The starting design is a 126-residue nanobody (VHH) that sits against several loops and a neighboring helical surface of its target, the asparagine synthetase domain-containing protein YML096W from Saccharomyces cerevisiae.

Target sequence: YEVTSEIDLNFTSLSEVSKNLYAVLRDSVKKRVESIHPRHIENSPIAVLFSGGIDCSVIVALICEVLQENDYKCGKPVIELLNVSFENPRTGLFPSDTPDRKLSINSAKTLQNLYPNVDIKLVEVDVPYDEYLKWKPFVINLMYPKQTEMDLSIAIAFFFASRGRGFLTSLNGERTPYQRHGIVLFSGLGADELYGGYHKFANKPPHELVEELTRQINNIYDRNLNRDDKVIAHNGVEVRYPFLDEYVIKLSTAEIPINFKVNKLILRKVASQYLKLDGISSEPKRAIQFGAKSAKMTKDGNKHGTDLLKENRN

Starting nanobody: QVQLQESGGGLVQPGGSLRLSCAASGFTFSSYAMYWVRQAPEKGLEWVSNINTGGDSTYYKDSVKGRFTVSRDNAKNTLYLQMNSLKPEDAAQYYCAKGLEDYHTYSQYSSPFDYRGQGTQVTVSS

Predicted structure:
Amino acid sequence: YEVTSEIDLNFTSLSEVSKNLYAVLRDSVKKRVESIHPRHIENSPIAVLFSGGIDCSVIVALICEVLQENDYKCGKPVIELLNVSFENPRTGLFPSDTPDRKLSINSAKTLQNLYPNVDIKLVEVDVPYDEYLKWKPFVINLMYPKQTEMDLSIAIAFFFASRGRGFLTSLNGERTPYQRHGIVLFSGLGADELYGGYHKFANKPPHELVEELTRQINNIYDRNLNRDDKVIAHNGVEVRYPFLDEYVIKLSTAEIPINFKVNKLILRKVASQYLKLDGISSEPKRAIQFGAKSAKMTKDGNKHGTDLLKENRN
Amino acid sequence: QVQLQESGGGLVQPGGSLRLSCAASGFTFSSYAMYWVRQAPEKGLEWVSNINTGGDSTYYKDSVKGRFTVSRDNAKNTLYLQMNSLKPEDAAQYYCAKGLEDYHTYSQYSSPFDYRGQGTQVTVSS
């Protein structure tokens, strides 16, 4: 793939481009929902890796649109939003108190209000520090030969999210243990690479952004999918990547002007214009490792358990 | 003060060629990406081409690829646009534009450049 260098200074194509992107994204999600055996859709949930950000929220909304147009009438269809949050050993902040969990709660409420005929469950996957330490060596072994601390932070967040052991929280704050039942897991992977979602892209001139996004989308399999697939597959789920659909990538790389790929402008426009996600479309996207604080834990996780001894000595 | 002075416009027949120049002063020319933009009557400003600081990466609107070539001479503080196989739809006022110093504020609401010159007219008629 090659990302276009077109710049639309007057935004004259924004409406047409956003309409076309909505159409191909909807078709991508539809294909991936309809390839699930009908008995599984009606009898078991669809799972989504959910950070509360725009990427995953767009996917959830599109799944809901597909489910409502398909005649799945044996009861309410169920969507499981898998949101991981880690205990922060440095601050003592419990997983339930993180800003990222609060964002996810608000985004889930928005989606629940928009789609009352779909049972949208926010599964709060809380990871205490001792549970993180217990599984860290196992995840390191699964992601071999990838062995960087960045790879570990991402992989362990996906491991716990895809395992799907957590809580449902009622409106009055009561929590019920819950285990993921969906065997098909939707991921927003690719949106950052297609639409300029990483924070470091916000300060690049257009020509550098073209080169960077082109490199990232062509290398996404080696960098992201190899690590994430190995870890997620261990938990017995099949992952679907709607943003990595052939037609989505072709349209996104060739037909969207580069200035619509600053801070995900085009994806935010689709969300607000076609999916009624105005509140979510204005929120900055957070990477799962930053939103779940897994990057801090994995970078200093073992060291945080011992930091009180080491940080005071030298 | 930033100054950009375009030259080399004129009247040509379809299929003809022109070479535009832009003399730059009042800033460190080699530190900025440079842009060619154009404006036809009653139309908005249209991006045509841009070039990085070193001149080794060049970018073009799809409708001009293979016909136009942007280049720069950092020693002479000059930007060029070689225009070949000109079409009636290429007729416009052509502007040289200076890239931003800091793209942190570059967003859906801002332009990738801050200053442009007075322009030079390109007219294509049989």

All structures and binding changes here are a computer model's predictions, not measurements. Residues are numbered sequentially along each chain, not by an antibody scheme.

The nanobody's framework holds the target's N-terminal loop. Binder Leu45 and Trp47, joined by Phe113 of CDR3, gather around target Leu9, while binder Lys61 forms a salt bridge with target Glu6. In CDR2, Tyr59 rests against target His207 and hydrogen-bonds to target Glu211. In CDR3, Tyr103 lies along the target from Asn203 to Pro206, Tyr106 covers target Pro206 and Val262, and Gln108 meets target Leu265. This design is the current lead at the outset, and every edit is made to the binder.

Modeling suggests that, with Tyr106→Trp + Phe113→Trp, the binder loses much of its affinity for the target. The original rings cover target Pro206, Val262 and Leu9, whereas the variant cannot be placed reliably. Two larger rings may crowd the interface, but neither edit can be blamed individually.

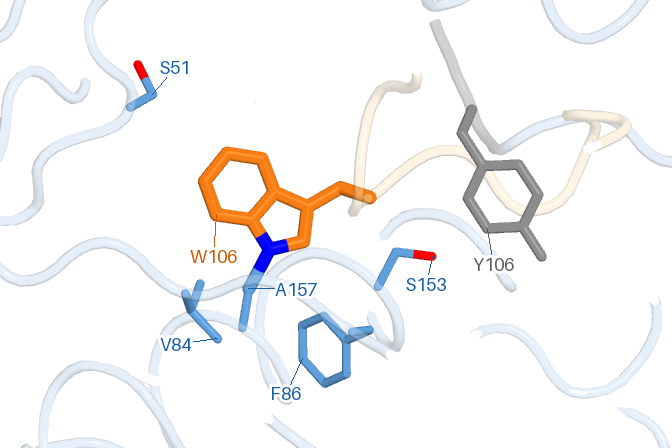
Tyr106→Trp near target Ser51, Val84 and Phe86, with the old binder overlaid on the new pose, the old side chain in gray, the new one in orange and target residues in blue. These views use one predicted model apiece and draw its polar contacts as dashes; the discussion ignores those that don't recur across predictions.

Following Tyr35→Met + Tyr106→Val, the target is expected to be bound far more weakly than by the current lead. Tyr35, in CDR1, only grazes target Ile7 and Pro206, while binder Tyr106 makes firmer contact. Removing both rings could cost interface packing or internal support, but the variant's position is too uncertain to tell.

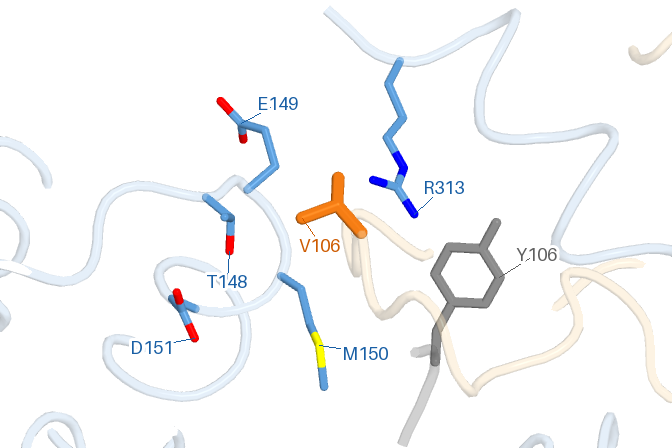
Tyr106→Val with the old binder overlaid on the new pose, beside target Glu149, Met150 and Asp151.

For Tyr106→Met + Phe113→Ile, the predicted effect on binding is strongly unfavorable. Aliphatic side chains replace the rings that face target Pro206, Val262 and Leu9, and no dependable binding mode emerges. Hydrophobic character alone seems insufficient at this pair of positions. The starting design remains the current lead.

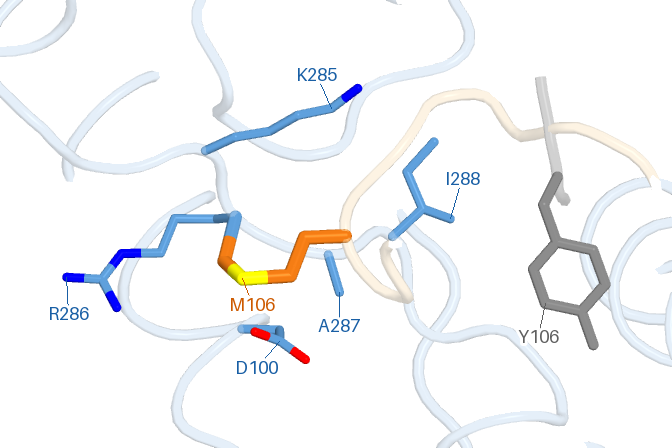
Tyr106→Met with the old binder overlaid on the new pose, beside target Lys285, Arg286 and Ile288.

When Tyr106→Trp + Gln108→Gly is modeled, the complex is stabilized. Trp106 keeps the contacts with target Pro206 and Val262, and its broader ring also reaches target Asn259. Gly108 gives up the glutamine's packing against target Leu265 and only brushes the surface. The binder shifts, bringing its Tyr109 onto that leucine and drawing its Pro112 away from target Leu9. Removing a side chain plausibly makes room for the neighboring rings to settle, although this variant does not separate the two contributions. Both edits are carried forward in the current lead.

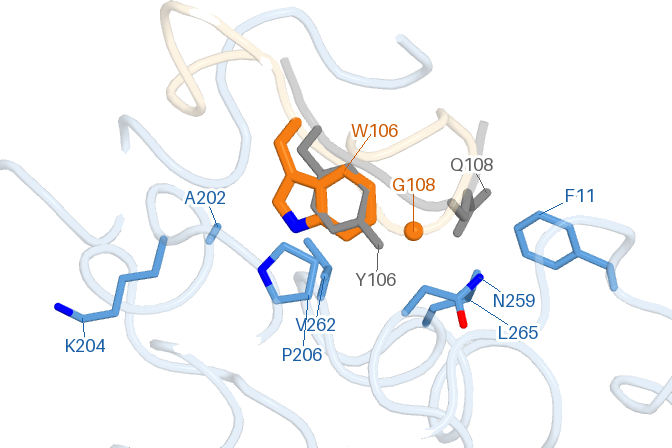
Tyr106→Trp + Gln108→Gly among target Phe11, Pro206, Asn259, Val262 and Leu265.

With Asn50→His, modeling suggests that the binder retains about the same affinity. Asn50, in CDR2, scarcely reaches target Ile7 and His207, whereas the new histidine presses against His207 and hydrogen-bonds to its backbone. Elsewhere, binder Tyr60 gains a backbone hydrogen bond to target Ser5, and target Leu9 gains contact with binder Pro112 but loses it with binder Leu45. These changes bring no clear net benefit, and the edit is not kept.

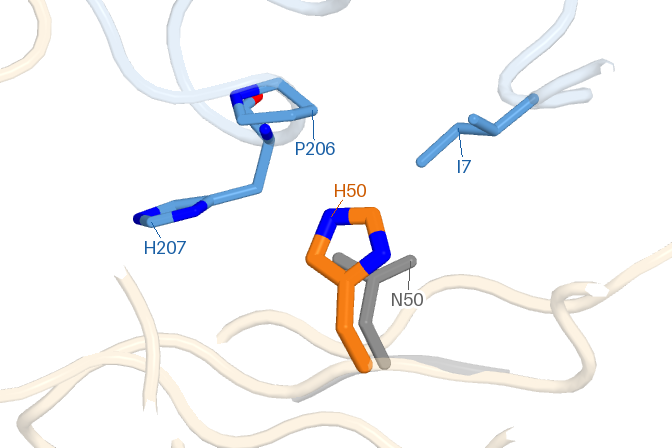
Asn50→His beside target Ile7, Pro206 and His207.

After Asn50→Val, the target is predicted to be bound less well than by the current lead. Valine packs against target His207, but its side chain cannot form a hydrogen bond. Binder Tyr103 loses contact with target Asn203, although binder Tyr60, Tyr109 and Pro112 gain contacts. A purely nonpolar group may be a poor neighbor for the polar imidazole ring. The current lead keeps Asn50.

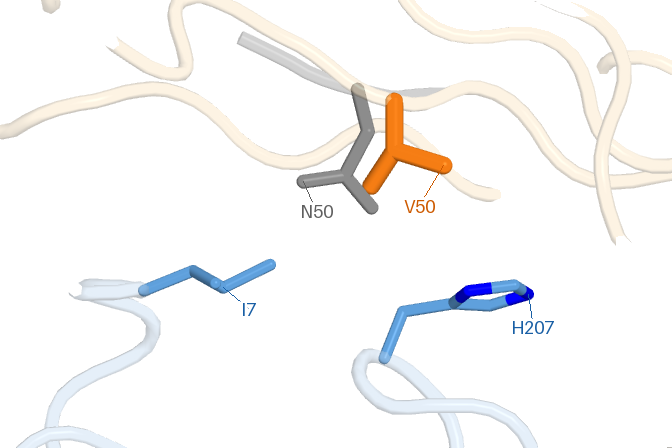
Asn50→Val beside target Ile7 and His207.

The computed verdict on Gly108→Ala is unfavorable. The added methyl group packs against target Leu265, but binder Trp106 loses contact with target Asn259. In the framework, Leu45 and Asp62 also lose their packing against target Leu9 and Glu6, respectively. Even a small side chain here appears to disturb how the whole binder sits, so glycine stays.

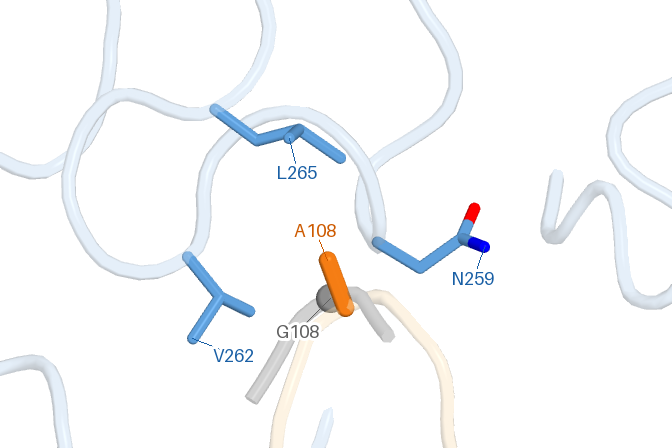
Gly108→Ala beside target Asn259, Val262 and Leu265.

Modeling Asn50→Thr yields a more stable complex. Threonine both packs against target His207 and hydrogen-bonds to it, and binder Trp47 now touches that histidine too. Binder Asn52 loses its contact with the same residue, and binder His104 loses its hydrogen bond to target Asn203. Threonine and valine have nearly the same shape, so their opposite outcomes point to the hydroxyl group. Histidine at this position also forms a hydrogen bond, but to the target backbone and from a bulkier side chain, which suggests that size and geometry matter as well. Thr50 joins the current lead.

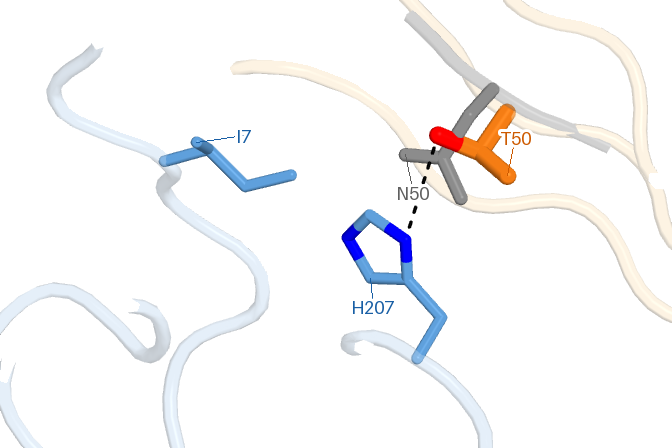
Asn50→Thr beside target Ile7 and His207.

Modeling indicates that Tyr59→Gln + Tyr103→Ile costs the binder a large part of its affinity. In the current lead, Tyr59 touches target Ser5, His207 and Glu211 and hydrogen-bonds to the glutamate, while Tyr103 spans target Asn203 to Pro206. Without these rings, the binder finds no convincing position. At least one is probably an anchor, but the paired edit does not reveal which.

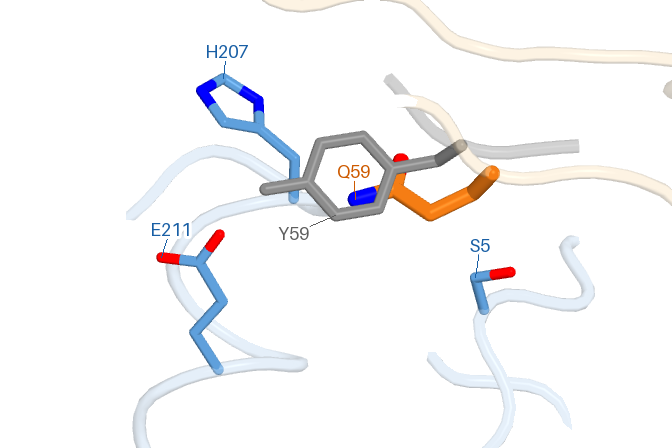
Tyr59→Gln beside target Ser5, His207 and Glu211.

Following Ala33→Ile + Trp106→Val, the target is expected to be bound about as well as by the current lead. Ala33, in CDR1, has no consistent contact, whereas isoleucine reaches target Pro205. Val106 gives up the tryptophan's packing and makes a backbone hydrogen bond to target Asn263. Binder Thr105 takes over contact with target Val262 and bonds to the backbone of target Ala202, while binder Gly108 loses a backbone hydrogen bond to target Asn259. The new contacts may offset the missing ring, but neither edit is carried forward.

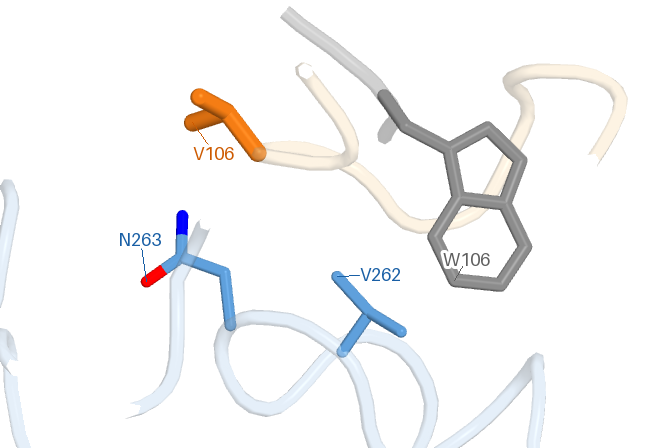
Trp106→Val with the old binder overlaid on the new pose, beside target Val262 and Asn263.

When Trp106→Met is modeled, the complex is greatly destabilized. Methionine keeps no steady hold on the target, where tryptophan covers Pro206, Asn259 and Val262. Binder Gly108 also loses its bond to target Asn259, and binder Tyr109 leaves target Leu265, despite some gains elsewhere. This single edit suggests that the rigid indole both covers the patch and organizes the surrounding loop. The neutral variant with Val106 may owe its tolerance to Ile33 or to its rearranged CDR3 contacts. Trp106 is retained.

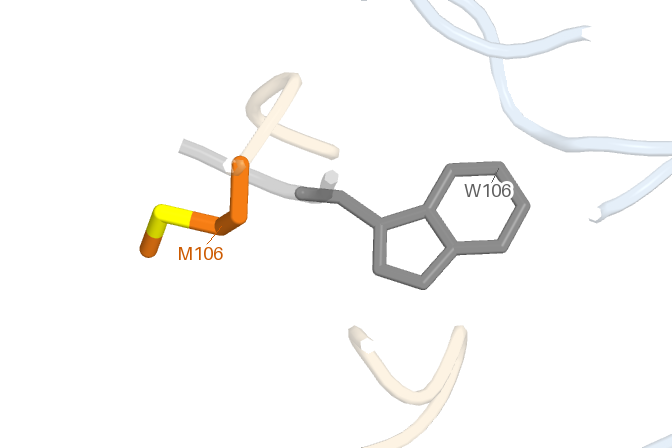
Trp106→Met with the old binder overlaid on the new pose and no target residue near enough to draw.

With Ala33→Gln + Tyr103→Glu, modeling points to a large loss of affinity, and the variant has no trustworthy pose. Position 33 has no steady contact to lose, but position 103 trades a ring lying along target Asn203 to Pro206 for a carboxylate. That charge may suit the two target prolines poorly, though the glutamine could also contribute. Both edits are dropped.

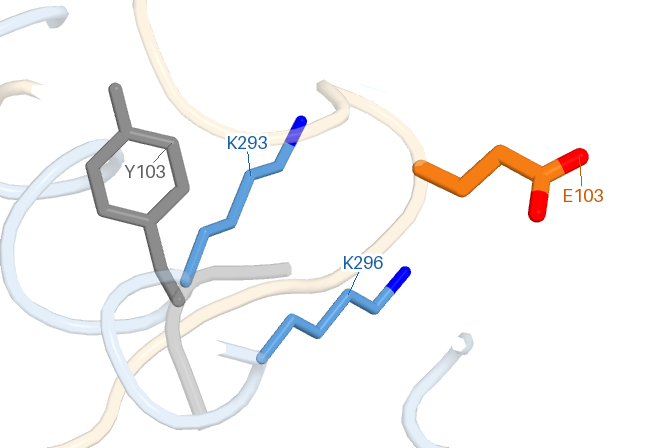
Tyr103→Glu with the old binder overlaid on the new pose, beside target Lys293 and Lys296.

For Ala33→Tyr + His104→Tyr, the predicted effect on binding is favorable. Tyr33 spans a gap that alanine cannot, packing against target Pro205 and Glu208 and hydrogen-bonding to the glutamate. Where binder His104 only skims target Asn203, Tyr104 packs against it and forms a backbone hydrogen bond, and binder Tyr103 gains a backbone bond to the same asparagine. Tyrosine seems well suited to this partly polar surface, though the benefit cannot be assigned to either edit alone. The variant becomes the current lead.

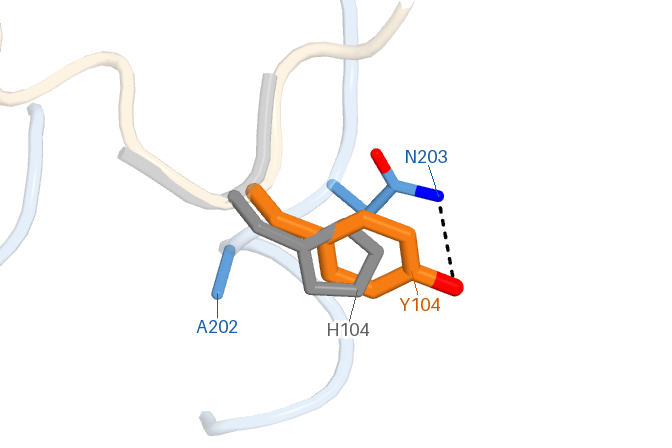
His104→Tyr beside target Ala202 and Asn203.

After Trp106→Ile + Tyr109→Met, the target is predicted to be bound more weakly than by the current lead. Trp106 covers target Pro206, Asn259 and Val262, and Tyr109 covers target Phe11 and Leu265, but their replacements make only glancing contacts. Binder Tyr103 and Tyr104 trade their backbone bonds to target Asn203 for other contacts, and binder Phe113 leaves target Leu9. Losing both rings appears to loosen much of CDR3, and the edits are not kept.

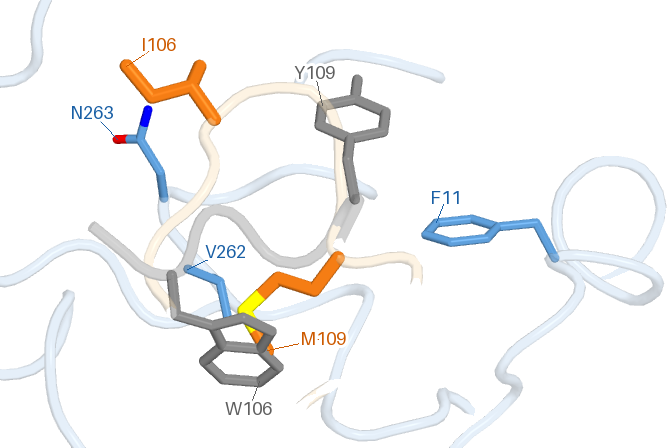
Trp106→Ile + Tyr109→Met with the old binder overlaid on the new pose, beside target Phe11, Val262 and Asn263.

The best design of the series therefore carries Ala33→Tyr + Asn50→Thr + His104→Tyr + Tyr106→Trp + Gln108→Gly. It is predicted to bind far better than the starting design, and its interface is modeled with confidence.

Final nanobody: QVQLQESGGGLVQPGGSLRLSCAASGFTFSSYYMYWVRQAPEKGLEWVSTINTGGDSTYYKDSVKGRFTVSRDNAKNTLYLQMNSLKPEDAAQYYCAKGLEDYYTWSGYSSPFDYRGQGTQVTVSS

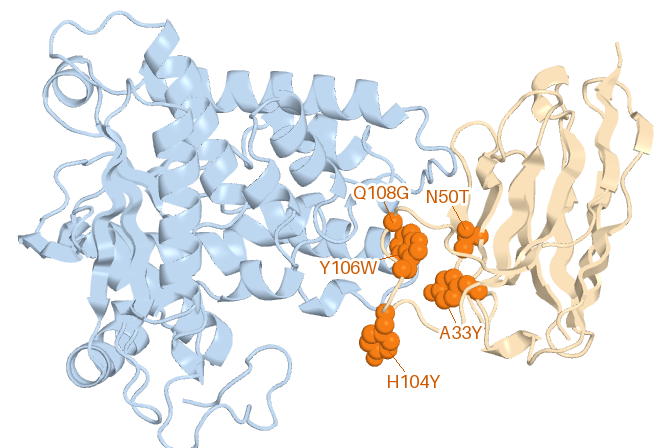
The whole final complex, with the target in pale blue, the binder in pale orange and the side chains that differ from the start as orange spheres.

Against this target, the predictions favor an aromatic CDR3: Trp106 over target Pro206, Asn259 and Val262, Tyr109 against target Phe11 and Leu265, and Tyr103 along target Asn203 to Pro206. Glycine is preferred at binder position 108, probably because it lets that loop sit close. Target His207 is best served by a small hydrogen-bonding side chain, threonine, at binder position 50. Tyrosines at binder positions 33 and 104 are favored as a pair, engaging target Pro205, Glu208 and Asn203, while binder Tyr59 bonds to target Glu211. Binder Leu45, Trp47, Lys61, Asp62 and Phe113 hold the target's N-terminal loop, although none is tested alone.

The predictions argue against valine at binder position 50, even a methyl group at 108, and methionine at 106. They also discourage replacing the binder's aromatic residues two at a time, since every such variant fares worse. A new contact at the edited residue is no guarantee of stronger predicted binding, and it must be weighed against what happens across the rest of the interface.